User: The target is a Sel1 repeat family protein from Thalassionema nitzschioides, and the binder is a nanobody.
Target sequence: MGIIQDQKTARVWYEKTALKGYSRAANNLACSHRDGEGGPVNRKEAVKWFRVAAELGHAQAATNLGLALMSGNGVNRDLKDAEVWLKKSAEAGDEPAVSQLDYLNFMTSIT
Starting nanobody: QVQLVESGGGLVQPGGSLRLSCAASGFTSSPYIMAWFRQAPGKEREGVSWLSSILNLPTYVDSVKDRFTISRHNANNTVYLQMNMLKPEDTAIYYCAARQRLRYGTGGVVMDYWGQGTQVTVSS

In silico complex, binder last:
């Protein structure tokens, strides 16, 4: 039994399922790329799949996308786009988005 | 009771360096934003640099970017501001501030606690 082989198998499954339009699978695929589970870390690919999942309505993916946009991690920093996604996620009930939105408000107000 | 104490200010020539410290005590949990503000004579107080536990990404206003570095020592909740290449326009009272309470998108620049400030004077 190898945890790395299990992660490779999971990534293949997530990709097949995400391509069918399943937002949870797209989010899991994004996390796999972000965390290097089943292959090397690829932050640009993670952001791509977080965006796919967020556009399909996945709240946690919208939070993860917003965080990446605020930090410029795997994507060019874009605080306006981050606000859009964090507001959507907070309205959908994702609690971590609230603290990120509060910090974003601080950053945009102080500048 | 919460206390923020700044130290490290002083008189320095243009091009010189200073390191400010902010010792934080009395917090039951770490504040999620620690920030440096400054106020020059006759000016409004402005943000300079800050850190957040949410993102942990040092952030700076443009006028000090690449000259100032903010850092944190986790063990004693102390925040530092390394100020290099100092200019006369950096002359100000520098304040440490903390936000501990979260506000959903409405908090603006409100800080929950402020230090008393430390004077930095850049003069030839």
């Amino acid at each position: 039994m190898g945890i790395i082989q299990d992660q490779k198998t999971a990534r293949v499954w997530y990709e097949k399922t995400a391509l069918k339009g399943y937002s949870r699978a797209a989010n899991n695929l994004a996390c796999s790329h972000r965390d290097g589970e089943g292959g090397p870390v690829n932050r640009k690919e993670a952001v791509k799949w977080f965006r796919v999942a967020a556009e399909l309505g996945h709240a946690q993916a919208a939070t993860n996308l917003g965080l990446a946009l605020m930090s410029g991690n795997g994507v060019n920093r874009d605080l306006k786009d981050a606000e859009v996604w964090l507001k959507k996620s907070a309205e959908a009930g994702d609690e971590p988005a609230v603290s990120q939105l509060d910090y974003l408000n601080f950053m945009t107000s102080i500048t | 009771q919460v206390q923020l104490v700044e130290s490290g200010g002083g008189l320095v020539q243009p091009g010189g360096s200073l390191r400010l410290s902010c010792a934080a005590s009395g917090f039951t949990s770490s504040p999620y934003i620690m920030a440096w503000f400054r106020q020059a004579p006759g000016k409004e107080r402005e943000g300079v640099s800050w850190l957040s536990s949410i993102l942990n990404l040092p952030t700076y206003v443009d006028s000090v970017k690449d000259r100032f570095t903010i850092s944190r020592h986790n063990a004693n909740n102390t925040v530092y501001l390394q100020m290099n290449m100092l200019k006369p326009e950096d002359t100000a009272i520098y304040y440490c501030a903390a936000r501990q309470r979260l506000r959903y998108g409405t908090g603006g620049v409100v800080m929950d606690y402020w230090g008393q400030g430390t004077q930095v004077t850049v003069s030839s």
Everything we discuss here, structures and outcomes alike, is computed, and none of it has been measured. Residues are numbered straight along each chain. The first design makes three substitutions: S52T, R99S and Y104E. In the incumbent, S52 packs against the target's Y103, R99 forms a salt bridge with its D102 and lies against F106, and Y104 rests on V98. After these, how well is the binder predicted to bind?

Expert: Probably far less well than before. No reliable placement emerges for any of the three new side chains. R99S removes the positive charge that paired with D102, which may contribute, but the three changes can't be separated. The incumbent stays as it was.

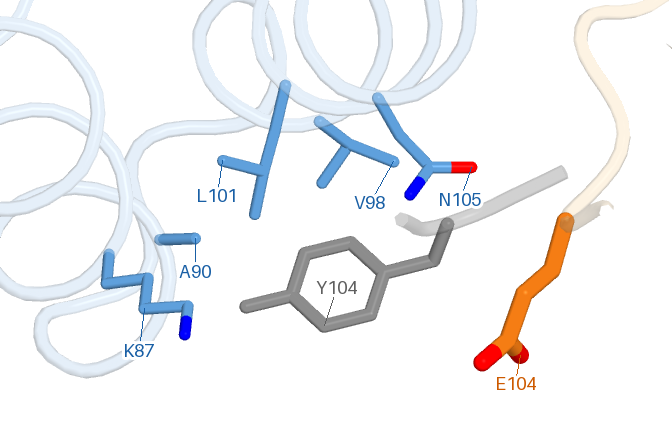
Y104E, with the old side chain in gray, the new one in orange and the target's K87, A90, V98, L101 and N105 in blue, laid onto the earlier design's pose. The close-ups each come from a single predicted structure, whose polar contacts are dashed; only those that persist from model to model count as bonds in the text.

User: The next design has one substitution, G107T. G107 makes a hydrogen bond from its backbone to the target's N105. True or false: compared with the incumbent, G107T is predicted to change binding very little.

Expert: False; predicted binding deteriorates. T107 has no dependable position against the target. Threonine adds a side chain where glycine had none, and the likely cost is lost room or backbone freedom in this part of CDR3. G107 is kept.

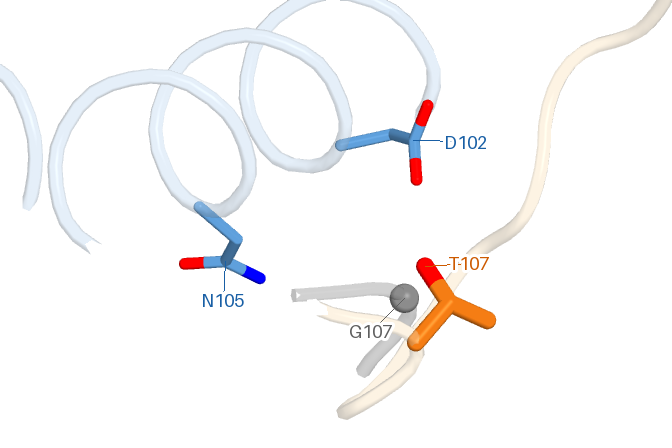
G107T beside the target's D102 and N105.

User: Now I54L with L57Y, both in CDR2. I54 packs on the target's S99 and Q100, and L57 on S71. Would ordering this pair be expected to give me a better binder than I have now?

Expert: No, a worse binder, by the prediction. Neither new side chain settles convincingly. Both replacements are still largely hydrophobic, so the old contacts don't explain the loss, and nothing shows which substitution matters more. Neither is carried forward.

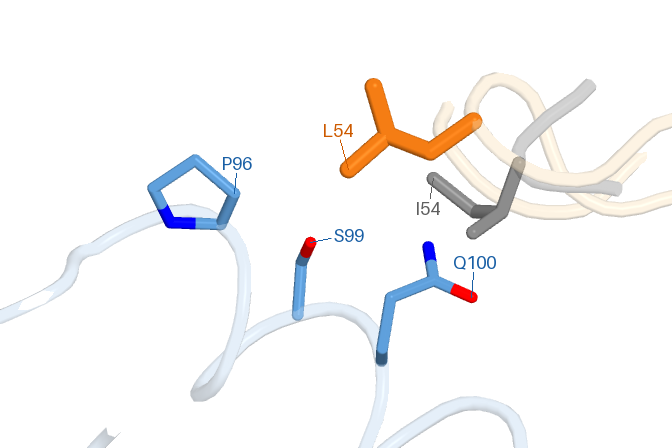
I54L near the target's P96, S99 and Q100.

User: Take I33Y plus T59Y. I33 sits in CDR1 against the target's Y103 and F106, while T59 only grazes Y103. Characterise the predicted binding outcome.

Expert: Severely impaired binding. The predicted interface is no longer trustworthy at either position. Two bulky aromatic side chains may be too much for the space available, though this design can't say which one does the harm. I33 and T59 remain.

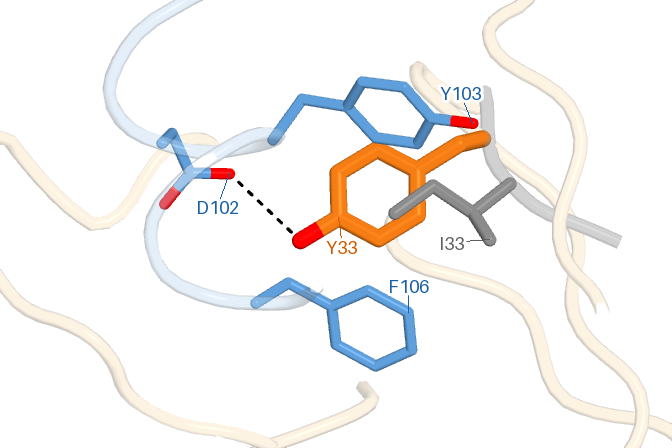
I33Y facing the target's D102, Y103 and F106.

User: Next come S52V, L55F and L57N together. S52 packs on the target's Y103, L55 reaches L67, M70, S71 and Y103, and L57 touches S71. How well is this design predicted to bind?

Expert: Probably far less well than the incumbent. None of the three replacements finds a well-defined place. L57N puts a polar side chain where a greasy one sat, a plausible contributor, but the blame can't be divided. All three are dropped.

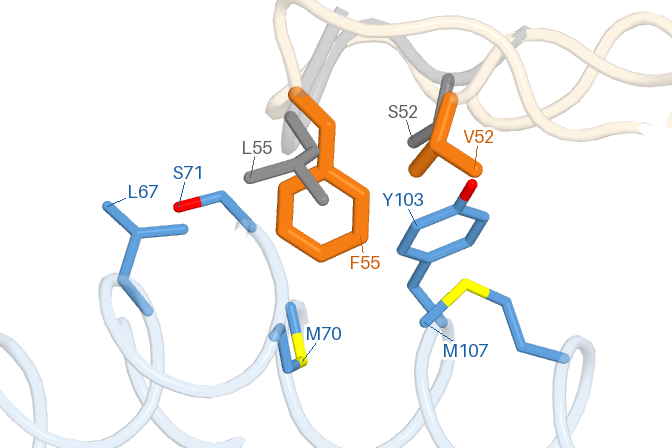
L55F and S52V laid onto the earlier design's pose, with the target's L67, M70, S71, Y103 and M107.

User: In CDR3, consider R103N with V109S. R103 makes a backbone hydrogen bond to the target's D102, and V109 packs on S109 and I110. True or false: this pair is predicted to change binding very little.

Expert: False; predicted binding deteriorates badly. Neither N103 nor S109 of the binder can be placed with confidence. V109S gives up hydrophobic surface beside I110, which may hurt, but R103N came with it and its share is unknown. The incumbent is unchanged.

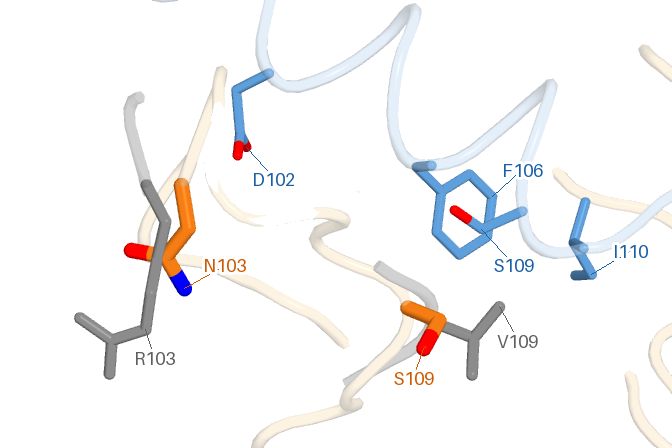
V109S and R103N laid onto the earlier design's pose, with the target's D102, F106, S109 and I110.

User: The next design combines I54P, L57F and G108E. I54 packs on the target's S99 and Q100, L57 on S71, and G108 makes a backbone hydrogen bond to N105. Would ordering it be expected to give me a better binder?

Expert: Yes, a much better binder, as predicted. P54 now packs on P96. F57 covers M70, S71 and Y103 and adds a backbone hydrogen bond to Y103. E108 has no lasting contact, and G108's bond is gone. Elsewhere, S52 gains a hydrogen bond to Q100, while Y32 gives up its bond to D102 and packs on S99. The larger aromatic surface of F57 probably helps, but the three were not tested apart. All three are carried forward.

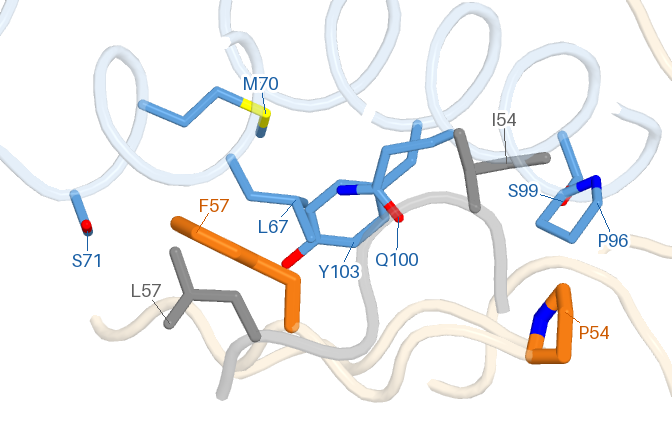
L57F and I54P, with the old binder laid onto the new pose, near the target's L67, M70, S71, P96, S99, Q100 and Y103.

User: From that new incumbent, try P54V, F57L and P58T. P54 packs on the target's P96, F57 on M70, S71 and Y103, and P58 only brushes Y103. Characterise the predicted outcome.

Expert: Strongly impaired binding. All three positions lose a believable arrangement. F57L gives up an aromatic ring that had covered three target residues, a likely part of the loss, with the other two substitutions confounding it. P54, F57 and P58 stay.

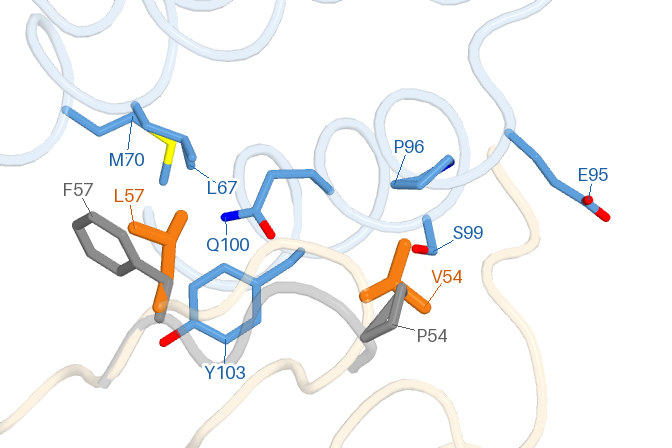
F57L and P54V laid onto the earlier design's pose, with the target's L67, M70, E95, P96, S99, Q100 and Y103.

User: Now L51K, L55F and T59V. L51 makes slight contact with the target's Y103. L55 packs on L67, P96 and Q100. T59 hydrogen-bonds to Y103 through both backbone and side chain, and packs on M107. After these, how well is the binder predicted to bind?

Expert: Probably far less well than before. The new side chains have no settled partners. Valine can't replace threonine's side-chain hydrogen bond, which may be one cause among three. None of these is kept.

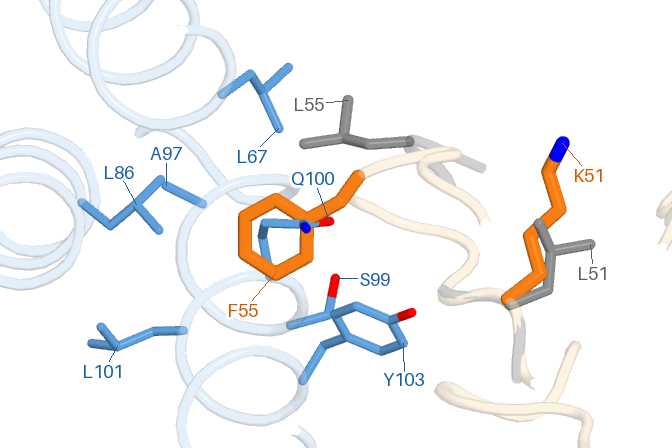
L55F and L51K laid onto the earlier design's pose, with the target's L67, L86, A97, S99, Q100, L101 and Y103.

User: I33Y comes back, this time alone. I33 still packs on the target's Y103 and F106. True or false: it is predicted to change binding very little.

Expert: False; predicted binding deteriorates sharply. Y33 gets no credible pose. With nothing else altered, the loss belongs to this substitution. Tyrosine is bulkier than isoleucine and carries a polar hydroxyl, so it probably suits this hydrophobic spot poorly. I33 stays.

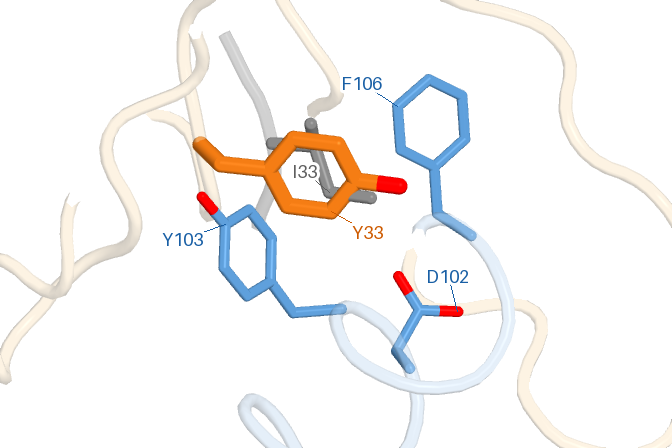
I33Y alone, near the target's D102, Y103 and F106.

User: What about R99N by itself? R99 holds a salt bridge with the target's D102 and packs on F106. Would ordering it be expected to give me a better binder?

Expert: No, a far worse binder, according to the prediction. N99 has no clear position. Asparagine is shorter and uncharged, so it can't form the salt bridge, and that is the likeliest reason. R99 is retained.

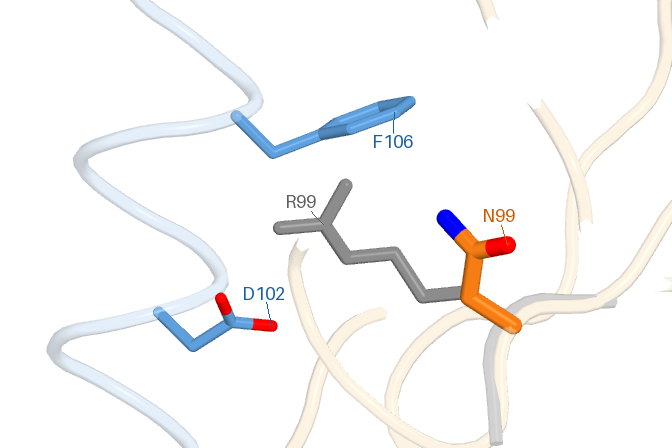
R99N laid onto the earlier design's pose, with the target's D102 and F106.

User: Then S52M, also alone. S52 hydrogen-bonds to the target's Q100 and packs on Y103. Characterise the predicted outcome.

Expert: Severely impaired binding. M52 isn't placed reliably. Methionine is much larger than serine and has no hydroxyl to hydrogen-bond with, so either difference could account for the loss. S52 remains.

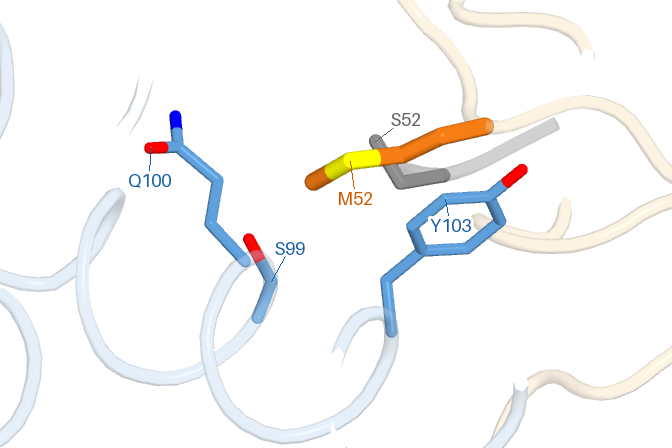
S52M near the target's S99, Q100 and Y103.

User: Next is Y104L alone. In the incumbent, Y104 hydrogen-bonds to the target's E83, K87 and D102, the last through its backbone, and packs on K87, L101, D102 and N105. How well is this design predicted to bind?

Expert: Probably better than before. L104 packs on V98, L101 and D102, without the hydrogen bonds. A compact nonpolar side chain seems to suit V98 and L101, though the contacts alone don't show why that outweighs the lost bonds. Y104L joins the incumbent.

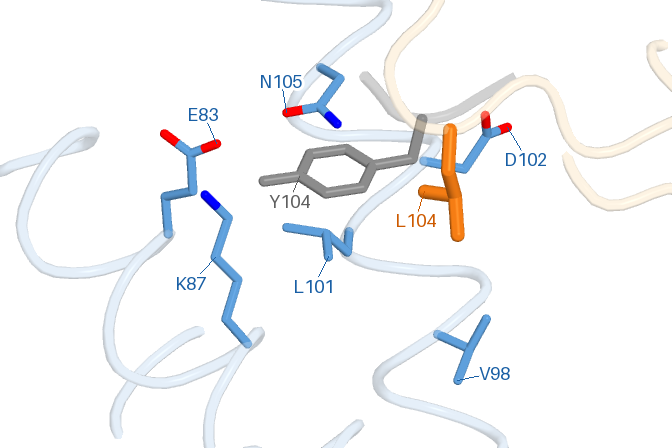
Y104L among the target's E83, K87, V98, L101, D102 and N105.

User: On top of that, P54A with T59Q. P54 packs on the target's P96; T59 has its two kinds of hydrogen bond to Y103 and packs on M107. True or false: the pair is predicted to change binding very little.

Expert: False; predicted binding deteriorates greatly. Neither replacement has a convincing contact. Alanine offers less surface to P96, and glutamine is bulkier than threonine; either may matter, and the pair doesn't tell them apart. P54 and T59 stay.

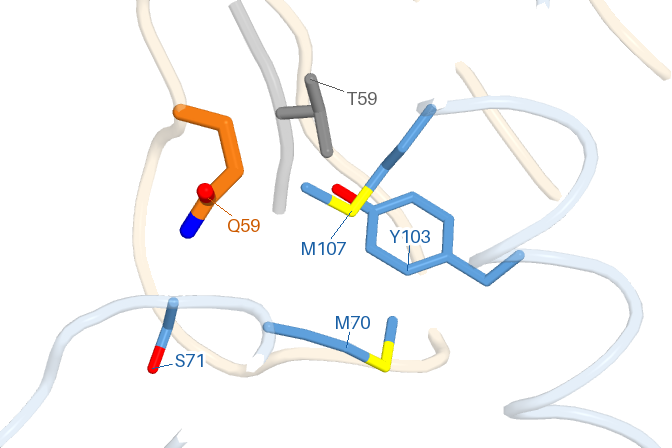
T59Q near the target's M70, S71, Y103 and M107.

User: Now I33M with V109T. I33 packs on the target's Y103 and F106, and V109 on F106, S109 and I110. Would ordering this pair be expected to give me a better binder?

Expert: Yes, a better binder, by the prediction. M33 keeps both of its partners and adds M107, while T109 of the binder keeps all three of its own. Methionine's long nonpolar side chain may explain the extra reach, but the gain can't be assigned to one substitution. Both are carried forward.

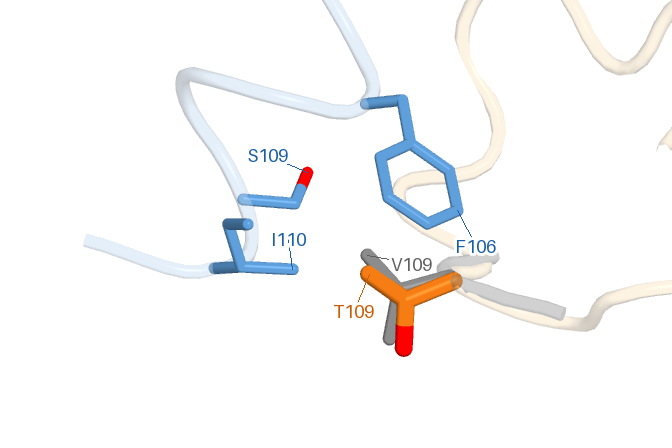
V109T beside the target's F106, S109 and I110.

User: And S53L with P58Y? S53 makes a backbone hydrogen bond to the target's S99, and P58 hardly meets Y103. Characterise the predicted outcome.

Expert: Strongly impaired binding. Neither L53 nor Y58 has a trustworthy position. Both are larger than what they replace, so crowding is possible, but the earlier contacts don't settle the cause. The incumbent keeps S53 and P58.

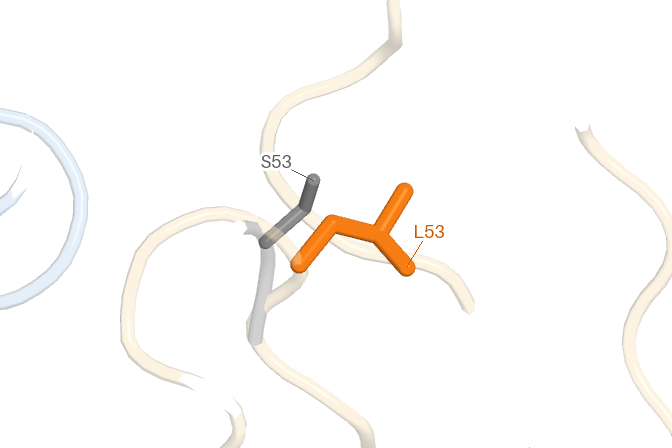
S53L laid onto the earlier design's pose, with no target residue close enough to be drawn.

User: Which design stands best, then, and what does this target want from a binder?

Expert: The best is the incumbent carrying I33M, I54P, L57F, Y104L, G108E and V109T, predicted to bind far better than the start.
Best design: QVQLVESGGGLVQPGGSLRLSCAASGFTSSPYMMAWFRQAPGKEREGVSWLSSPLNFPTYVDSVKDRFTISRHNANNTVYLQMNMLKPEDTAIYYCAARQRLRLGTGETVMDYWGQGTQVTVSS

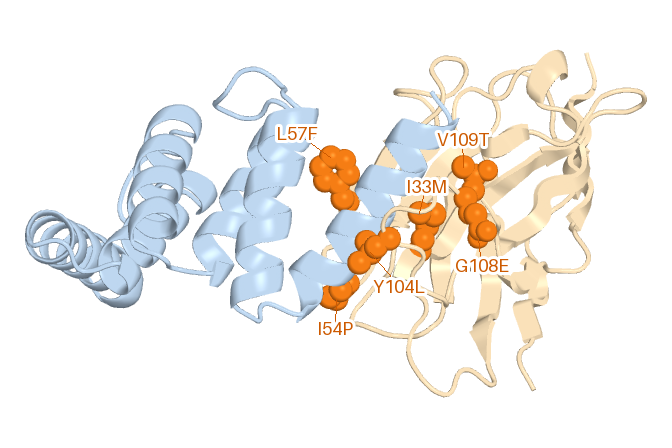
The whole final complex, target in pale blue and binder in pale orange, with the side chains that differ from the start as orange spheres.

The predictions favor a binder that covers the target's Y103, F106 and M107 while meeting the polar groups around them. Keep arginine at 99: its charge pairs with D102, and R99N alone is predicted to be very costly. Keep a small hydroxyl side chain at 52, since S52M alone does the same. At 33, use a flexible nonpolar side chain and avoid tyrosine; methionine's benefit was seen only alongside V109T. At 104, leucine is favored over tyrosine on its own evidence.

Other lessons are less certain because substitutions came together. Phenylalanine at 57 and proline at 54 belong to the most improved design, and designs replacing them fare badly. Leucine at 55 and threonine at 59 also look worth keeping, as every design that changes them is predicted to do worse. At 109, threonine is tolerated with I33M, while serine appears in a failed pair. Glycine at 107 is best left alone; E108 is acceptable in its combination, but has no contact to recommend it.